Designing an antibody Fv against an anti-sigma factor antagonist

The target is an anti-sigma factor antagonist from Actinomycetota.

Target sequence: MKRACDANITLVTADKHLRIDLRTEQDRVVLALHGELDLVGAPLLQSEIESAPVEAAPLIVLDLEDLQFIDSSGLRVILSTHERARERGQGFALTRGSHQVQRLLSIAGVSGHLQILGSPDELLAPGQKG

Starting Fv, numbered sequentially along each chain: VH: QVQLVQSGAEVKKPGSSVKVSCRASGGYSEDSRESWVRQAPGQGLEWMGGIVPAIGFQHYAQKFQGRVTITADASTSTAYMELSSLRSEDTAVYYCARLEIDPEDDDFNEEKPKEYWGQGTLVTVSS VL: AIRMTQSPSSVSASVGDRVTITCRASQSISNWLAWYQQKPGKAPKLLIYSASSLQSGVPSRFSGSGSGTDFTLTISSLQPEDFATYYCQQHNILGRTFGPGTKVDIK

Folding the sequences together gives this model.
């Protein structure tokens, strides 16, 4: 699915390409992604991943439900975040996302490596940490 | 059935670069993944990196970061591996390998993965 | 990066012997491990994927087991065509690593 413009013409800038809503809880941090995770958006996500609340959390959850587009740049940030979490002893999980997102993860051969949740608040079974 | 045909053997001087090609006969699946593996004489297998051609996603072994570039051209069903700043220890047989999967479902394909290997390309680096 | 080791580095065996090869990862890789067979001058051949799943066309005398960090390839009754070098390979999300290989020679 290519990006579609509606009848309203909007200037798209790097600042408005991806919005990340961060929510901190006792057992996890949830980053909800809205918009496009591509060459422009990927650095924004990387910056949030390196923030203190995310580094301190026992579990990082990326909520992909409202993510409209992802490419290889976005995939790279997701995969590097998984590896960083494993190295630091943090858990890492995603919500399922769109069919397009799921297909990209499957084609890249990584979906079986990733913990997929039905919702960002789903409880993990004991021992699911990296 | 898929066959992978690699370019011929090469002799290179230290400091130069080599680019090995790997052409897939029988078409180029959007859902394939390709890897490059080398084997120095008398040594074991060493994974260099890979590409998912459909989305242009490359991933390289840390040892080769900065020296290896893996690309694919879907129009010619050909993948390439370029290794720069060659040294004598880069003398090896270079293999391409291709894994085809069915991405249709929410889980892994029930059918077993299909994996294909090229015949190997000997690259010799000597003065 | 995940380091892989194999043991033994070589083994001399007779036809009919049971051969066991072990592979150890420096950190847990769940069941994301493959076993390859390679004969001189040939490309590697996939035997086992996902630690224990037998690839199509591979004889049932080959089996794989293990999870986490410790994995085993077993050949229950060695045949003449099984003299080769065997490699494990881990498949983590950002890369892959072969073990150093185990050479199985005729005694």
């Amino acid at each position: 699915m290519k990006r579609a413009c509606d009848a309203n013409i909007t200037l798209v800038t790097a600042d408005k390409h991806l919005r990340i809503d961060l929510r901190t809880e006792q057992d996890r941090v949830v980053l909800a992604l809205h918009g496009e995770l591509d060459l422009v958006g990927a650095p924004l996500l990387q910056s949030e991943i390196e923030s203190a609340p995310v580094e301190a959390a026992p579990l990082i959850v990326l909520d992909l439900e409202d993510l409209q587009f992802i490419d290889s740049s976005g995939l790279r940030v997701i995969l590097s975040t998984h590896e960083r979490a494993r190295e630091r002893g943090q858990g890492f999980a995603l919500t399922r996302g769109s069919h397009q997102v799921q297909r990209l993860l499957s084609i890249a051969g990584v979906s079986g490596h990733l913990q997929i949740l039905g919702s960002p608040d789903e409880l993990l079974a004991p021992g699911q940490k990296g | 059935q898929v066959q992978l045909v690699q370019s011929g053997a090469e002799v290179k001087k230290p400091g130069s670069s080599v680019k090995v090609s790997c052409r897939a006969s029988g078409g180029y699946s959007e859902d394939s993944r390709e890897s490059w593996v080398r084997q120095a004489p008398g040594q074991g297998l060493e994974w260099m990196g890979g590409i998912v051609p459909a989305i242009g996603f490359q991933h390289y072994a840390q040892k080769f970061q900065g020296r290896v570039t893996i690309t694919a051209d879907a129009s010619t069903s050909t993948a390439y591996m370029e290794l720069s700043s060659l040294r004598s220890e880069d003398t090896a047989v270079y293999y391409c390998a291709r894994l085809e999967i069915d991405p249709e479902d929410d889980d892994f394909n029930e059918e077993k993965p299909k994996e294909y290997w090229g015949q190997g390309t000997l690259v010799t680096v000597s003065s | 990066a995940i380091r892989m080791t194999q043991s033994p580095s070589s083994v001399s065996a007779s036809v009919g012997d049971r051969v066991t090869i072990t592979c150890r990862a420096s950190q847990s890789i769940s069941n994301w491990l493959a076993w390859y067979q390679q004969k001189p001058g040939k490309a590697p051949k996939l035997l086992i994927y996902s630690a224990s799943s037998l690839q199509s066309g591979v004889p049932s005398r080959f089996s794989g087991s293990g999870s986490g960090t410790d994995f085993t390839l077993t050949i229950s009754s060695l045949q003449p065509e099984d003299f080769a070098t065997y490699y494990c390979q881990q498949h983590n999300i950002l890369g892959r690593t072969f073990g150093p290989g185990t050479k199985v020679d005729i005694k």

Every structure and binding outcome here comes from computation, and none has been measured in an experiment.

Problem 1. Heavy-chain Val52 in CDR-H2 rests against target Ile107 and Ala108, and light-chain Leu94 in CDR-L3 against target Leu79 and Glu83. What follows from heavy-chain V52I with light-chain L94G?

Solution. The variant ranks far lower than the starting design, which remains the parent, the best design so far. The complex cannot be modelled reliably, so new contacts are unknown. Glycine probably removes useful hydrophobic contact, though isoleucine could also crowd its site.

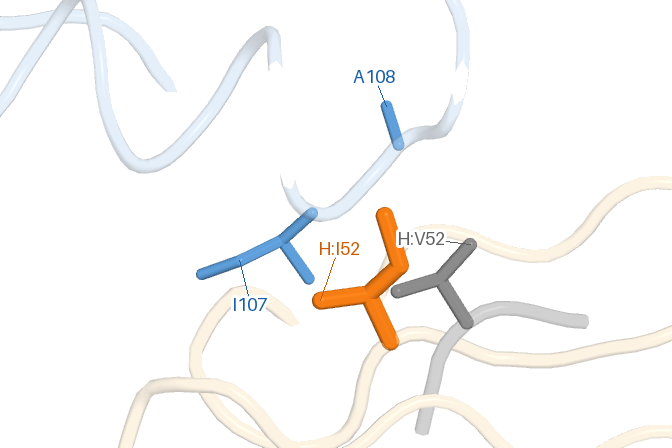
Heavy-chain V52I beside target Ile107 and Ala108, with the old side chain gray, the new one orange and target residues blue. Each close-up shows one of several predicted models, with close polar atoms joined by dashes; the text goes by what most predictions agree on, which may be fewer bonds.

Problem 2. In CDR-L3, light-chain Asn92 grazes target Glu83, Arg86 and His113, while light-chain Ile93 sits among target Leu79, His82, Val110, His113 and Leu114. How does N92Y/I93F fare?

Solution. The pair is predicted to strengthen binding and becomes the parent. Tyrosine lies against target Arg86. Phenylalanine trades target Leu114 for Glu83 and makes a backbone hydrogen bond to His113. The rings may fill this helical surface better, outweighing a lost salt bridge between heavy-chain Glu30 and target Arg103.

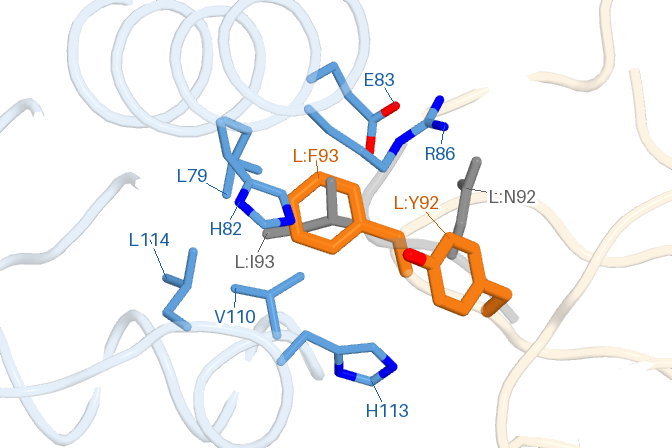
Light-chain N92Y/I93F with target Leu79, His82, Glu83, Arg86 and His113.

Problem 3. Heavy-chain Val52 contacts target Ile107 and Ala108, and heavy-chain Pro103 in CDR-H3 just reaches target Arg103. What does V52Y/P103M do?

Solution. It gives a predicted loss, and the parent stays. Methionine meets target Arg103, Ser106 and Ile107, but tyrosine keeps only Ala108. Both larger replacements for heavy-chain Val52 have accompanied losses, suggesting limited room there.

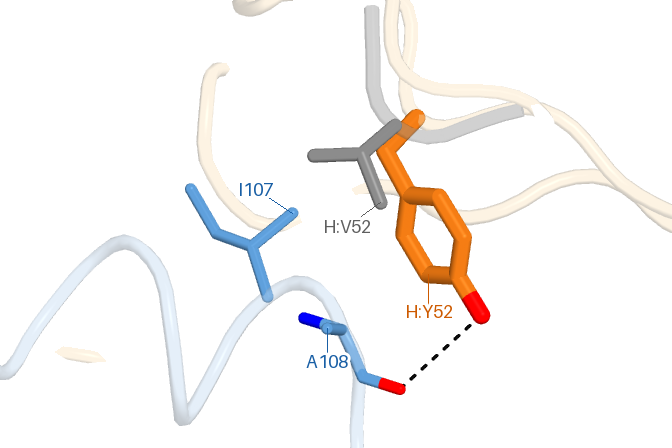
Heavy-chain V52Y with target Ile107 and Ala108.

Problem 4. Heavy-chain Gly56 in CDR-H2 skims target Ser72, and light-chain Trp32 in CDR-L1 covers target Gly112 and His113. How does heavy-chain G56D with light-chain W32Y compare?

Solution. The ranking is about level, so neither change is kept. Aspartate still skims target Ser72, and the smaller ring holds only His113. Heavy-chain Glu30 regains its salt bridge while contacts with target Ala108 and Gly109 are lost, so the effects may cancel.

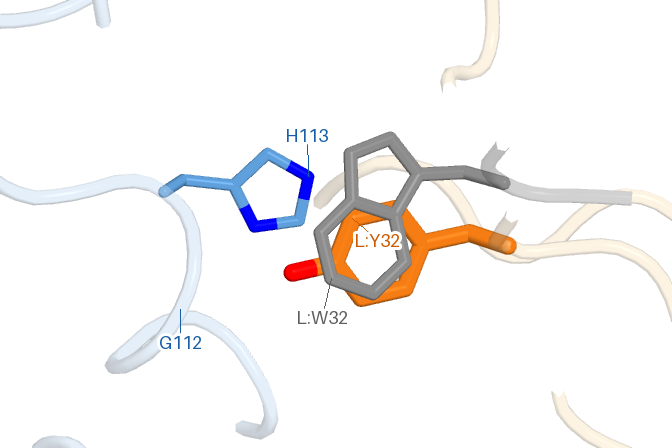
Light-chain W32Y with target Gly112 and His113.

Problem 5. Heavy-chain Pro103 brushes target Arg103, while light-chain Ser53 in CDR-L2 has no regular target partner. What comes of heavy-chain P103V with light-chain S53T?

Solution. Predicted binding is essentially unchanged, and the parent stands. Valine settles against target Arg103, and threonine stays unengaged. That added contact apparently offers little.

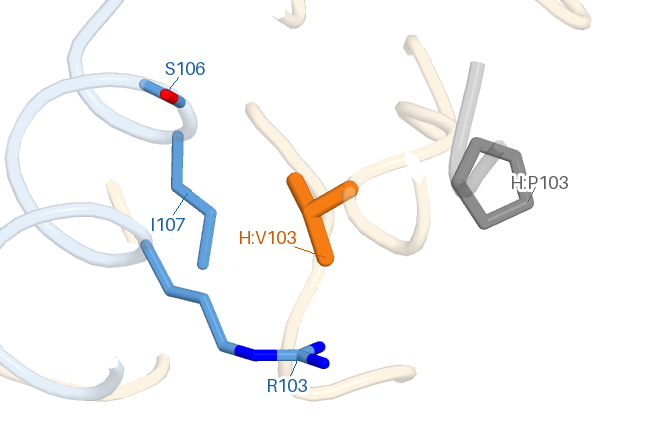
Heavy-chain P103V with target Arg103, Ser106 and Ile107.

Problem 6. Heavy-chain Ala54 in CDR-H2 makes no lasting contact, heavy-chain Pro103 brushes target Arg103, and light-chain Trp32 covers target Gly112 and His113. What about heavy-chain A54I/P103L with light-chain W32Y?

Solution. This variant ranks higher, and all three changes carry forward. Isoleucine lightly meets target Arg103, Leu104 and Ile107, leucine lies against Arg103 and Ile107, and tyrosine keeps His113. Since W32Y earlier appeared in a level variant, added hydrophobic coverage around target Ile107 is the likelier cause, though no change is isolated.

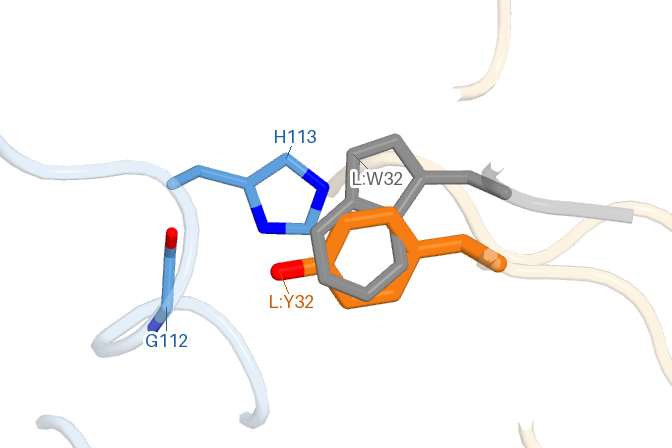
Light-chain W32Y beside target Gly112 and His113.

Problem 7. Heavy-chain Glu30 in CDR-H1 forms a salt bridge with target Arg103, heavy-chain Gly56 skims target Ser72, and light-chain Tyr92 now leans on target His113. How does heavy-chain E30I/G56P with light-chain Y92I fare?

Solution. The predicted loss is large, and the parent is retained. No trustworthy arrangement emerges to explain it. Losing a charge, removing a ring and constraining a loop with proline are all plausible causes.

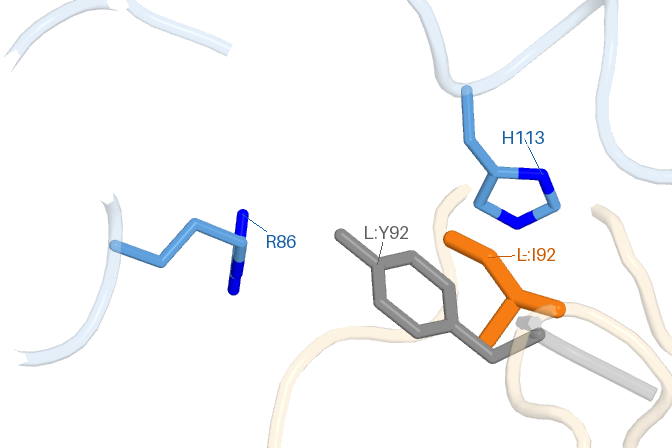
Light-chain Y92I, with the variant laid onto the parent's pose beside target Arg86 and His113.

Problem 8. Heavy-chain Ile54 lightly meets target Arg103, Leu104 and Ile107, and heavy-chain Phe108 in CDR-H3 lies along target His99, Gln102, Arg103 and Ser106. What does I54K/F108Y do?

Solution. It is predicted to weaken binding and is dropped. Neither new residue holds a consistent contact. Lysine may be poorly suited to a hydrophobic patch beside the positive charge of target Arg103.

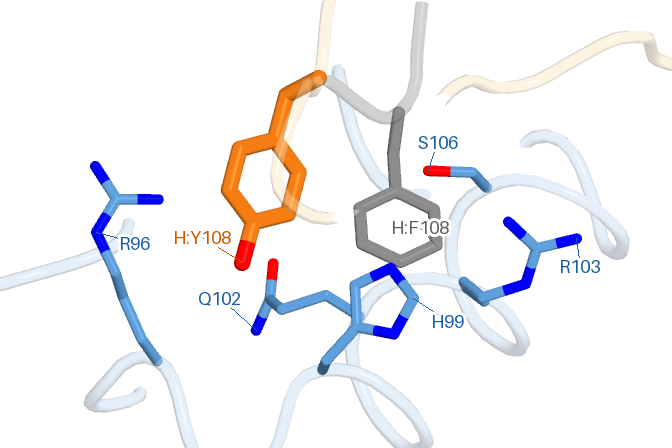
Heavy-chain F108Y with target His99, Gln102, Arg103 and Ser106.

Problem 9. Heavy-chain Gln58 in CDR-H2 makes a backbone hydrogen bond to target Arg76, and heavy-chain Phe108 still lies along target His99, Gln102, Arg103 and Ser106. How does Q58D/F108Y compare?

Solution. A predicted gain makes this the parent. Aspartate keeps the hydrogen bond and adds a salt bridge to target Arg76, while tyrosine only grazes His99 and Ser106. Heavy-chain Ile55 also reaches target Leu75. The charge pair is the likely benefit, and the tolerance of tyrosine here points toward lysine as the previous variant's trouble.

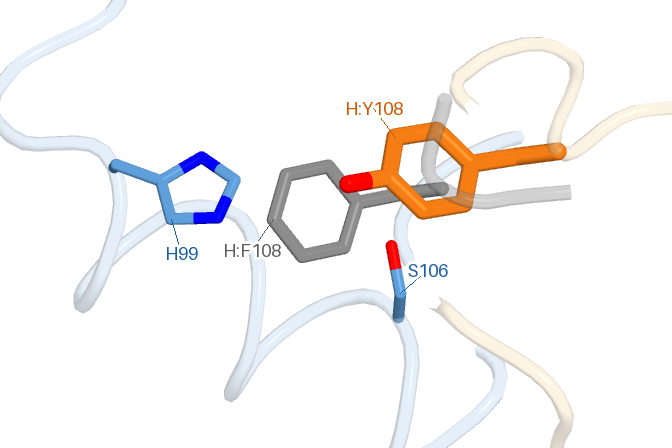
Heavy-chain F108Y near target His99 and Ser106, with the old binder laid onto the new pose.

Problem 10. In heavy-chain CDR-H3, Asp106 and Glu111 have no stable target partners, and Ile101 just reaches target Ile107. What follows from I101Y/D106E/E111T?

Solution. The variant ranks lower and is set aside. Glutamate brushes target Gly112, and the other new residues are unengaged. The binder shifts, gaining contacts with target Ser106 and Ile107 but losing others, including the salt bridge from heavy-chain Asp31 to target Arg103. Altering this loop may disturb how its neighbours sit.

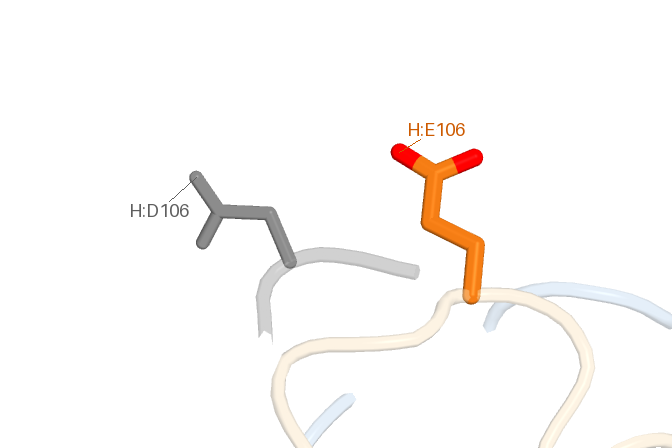
Heavy-chain D106E, with the old binder laid onto the new pose and no target residue near enough to draw.

Problem 11. Heavy-chain Tyr108 grazes target His99 and Ser106, and heavy-chain Glu110, also in CDR-H3, has no persistent contact. What does Y108F/E110P do?

Solution. Binding is predicted to weaken, so the parent stays. Neither new residue engages the target, and light-chain Phe93 loses its backbone hydrogen bond to target His113. Earlier parents carried heavy-chain Phe108, making proline's backbone restriction the likelier cause.

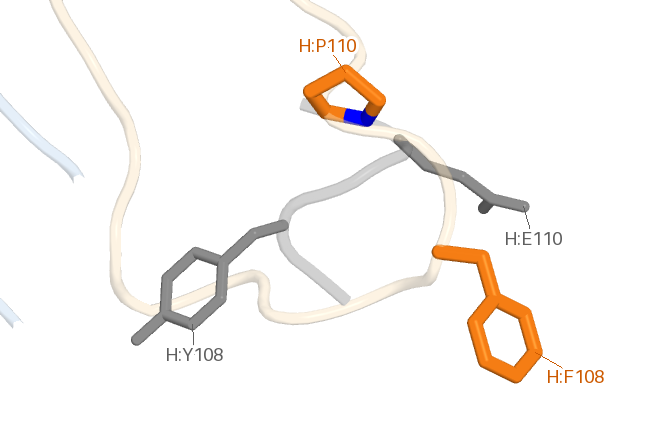
Heavy-chain Y108F/E110P, with the old binder laid onto the new pose and no target residue within drawing range.

Problem 12. Light-chain Phe93 nestles among target Leu79, His82, Glu83, Val110 and His113, and light-chain Leu94 meets target Leu79 and Val110. How does F93L/L94Y fare?

Solution. It ranks far lower and is discarded. The new leucine retains only target His113, and tyrosine only Leu79. Despite some contacts gained elsewhere, the pair probably fits this largely hydrophobic site much less well.

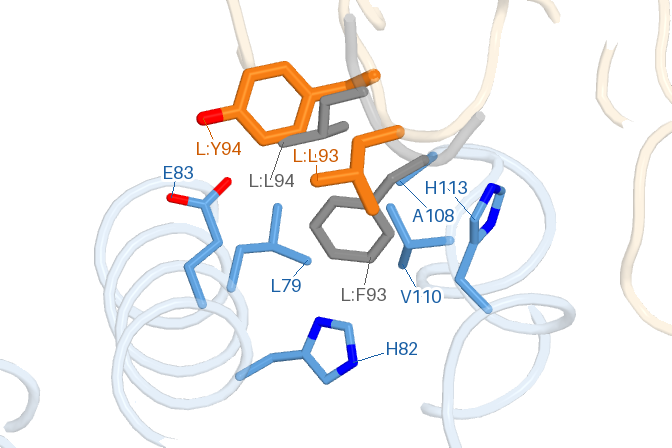
Light-chain F93L/L94Y with target Leu79, His82, Glu83, Val110 and His113.

Problem 13. Heavy-chain Asp31 in CDR-H1 forms a salt bridge with target Arg103 and touches Ile107. Heavy-chain Leu103 lies against target Arg103, Ser106 and Ile107. What comes of D31L/L103W?

Solution. A large predicted loss leaves the parent in place. Both positions disengage, and the binder shifts, giving up contacts with target Leu75 and Ala108. Leucine cannot replace the charge pair, and tryptophan may be too bulky for its site.

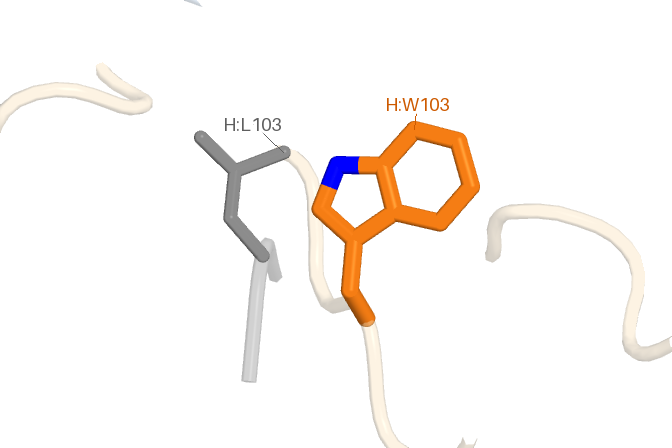
Heavy-chain L103W, with the old binder laid onto the new pose and no target residue close enough to show.

Problem 14. Heavy-chain Asp105 and Glu110 in CDR-H3 and light-chain Asn31 in CDR-L1 all lack lasting target contacts. What about heavy-chain D105E/E110P with light-chain N31S?

Solution. The variant ranks lower and is not kept. The new residues are equally unengaged, so contacts do not explain the result. E110P has now accompanied two losses, which hints at an effect on loop shape.

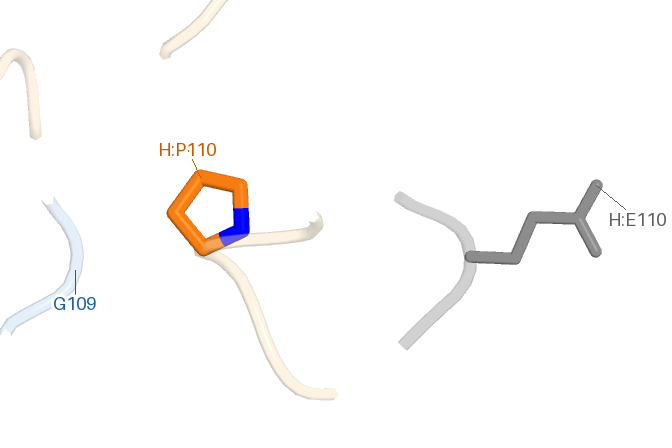
Heavy-chain E110P near target Gly109, with the old binder laid onto the new pose.

Problem 15. Light-chain Tyr32 and Tyr92 both lean on target His113. How does Y32F/Y92L compare?

Solution. The pair is predicted to weaken binding, and both tyrosines stay. Phenylalanine covers target Gly112 and His113, while leucine offers His113 only a backbone hydrogen bond. Contacts elsewhere with target Leu75 and Glu83 disappear. A ring at light-chain position 92 may help seat CDR-L3, consistent with the earlier loss involving isoleucine there.

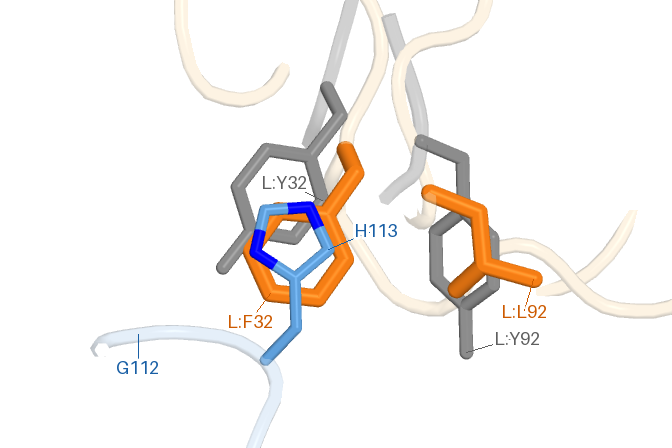
Light-chain Y32F/Y92L with target Gly112 and His113.

Problem 16. Heavy-chain Pro113 in CDR-H3 has no regular target partner. Light-chain Phe93 sits among target Leu79, His82, Glu83, Val110 and His113, with a backbone hydrogen bond to His113. What does heavy-chain P113E with light-chain F93W do?

Solution. It brings a predicted gain and becomes the parent. Glutamate stays unengaged. Tryptophan keeps the same neighbours and hydrogen bonds to target Glu83, while the backbone bond to target His113 now comes from light-chain Tyr92. The indole NH, a donor that phenylalanine lacks, plausibly helps, though the heavy-chain change may contribute indirectly.

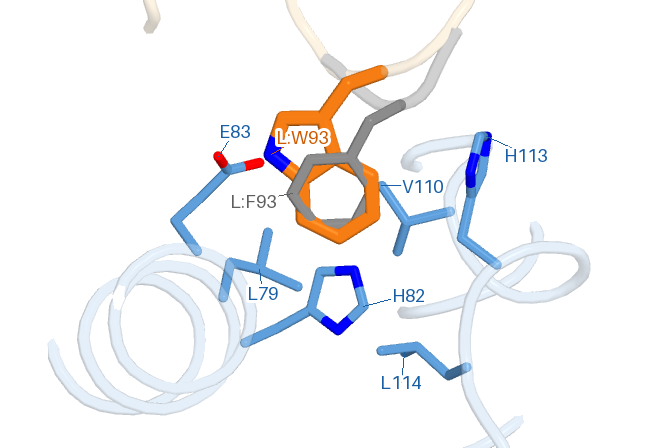
Light-chain F93W with target Leu79, His82, Glu83, Val110 and His113.

Problem 17. Heavy-chain Glu30 now only grazes target Arg103 and Ile107, while heavy-chain Asp31 forms a salt bridge with the former and rests on the latter. How does E30A/D31S fare?

Solution. It ranks far lower, and the parent holds. Alanine is unengaged, serine just reaches target Ile107, and heavy-chain Ile101 loses its contact with that residue. Removing both negative charges beside target Arg103 is the probable cause.

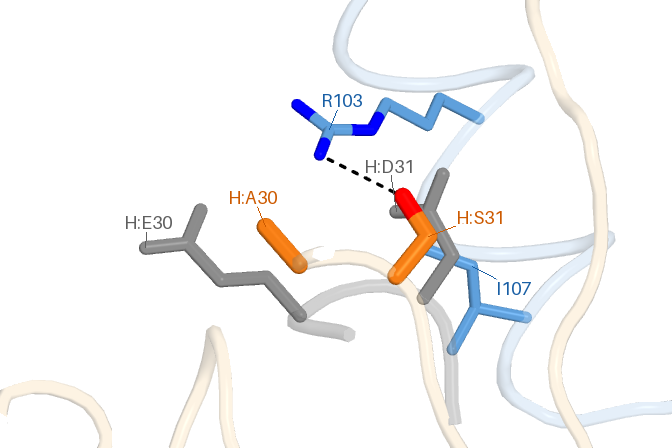
Heavy-chain E30A/D31S with target Arg103 and Ile107.

The best design overall is the variant from Problem 16, carrying heavy-chain A54I/Q58D/P103L/F108Y/P113E and light-chain W32Y/N92Y/I93W. It ranks far higher than the start, and its interface is predicted with confidence.

Final Fv: VH: QVQLVQSGAEVKKPGSSVKVSCRASGGYSEDSRESWVRQAPGQGLEWMGGIVPIIGFDHYAQKFQGRVTITADASTSTAYMELSSLRSEDTAVYYCARLEIDLEDDDYNEEKEKEYWGQGTLVTVSS VL: AIRMTQSPSSVSASVGDRVTITCRASQSISNYLAWYQQKPGKAPKLLIYSASSLQSGVPSRFSGSGSGTDFTLTISSLQPEDFATYYCQQHYWLGRTFGPGTKVDIK

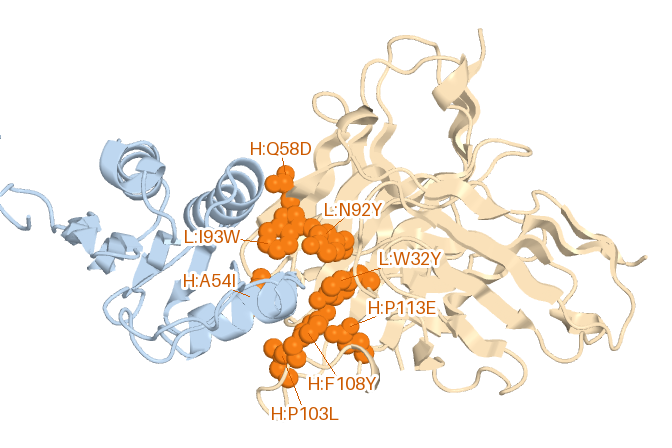
The whole final complex, with the target pale blue, the binder pale orange and side chains that differ from the start as orange spheres.

The predictions favor a binder that covers this target's exposed hydrophobic residues and pairs the nearby arginines with acids. On the heavy chain, that means Asp31 facing target Arg103 and Asp58 facing target Arg76. Medium-sized aliphatic side chains suit the surface around target Ile107, as heavy-chain Val52, Ile101 and Leu103 illustrate. Heavy-chain Arg33 hydrogen bonds to that residue's backbone, while heavy-chain Ile55 and Phe57 cover the region around target Leu75, though these three are never varied.

On the light chain, the predictions favor a large ring with a hydrogen bond donor at position 93, reaching target Glu83. They also favor leucine at light-chain position 94 against target Leu79 and Val110, and aromatic residues at light-chain positions 32 and 92 around target His113.

They disfavor removing the CDR-H1 acids, shrinking the CDR-L3 contact residues, and placing bulky rings at heavy-chain positions 52 or 103, lysine at 54, or proline at 56 or 110. Because every variant combines changes, each single-position preference remains an inference.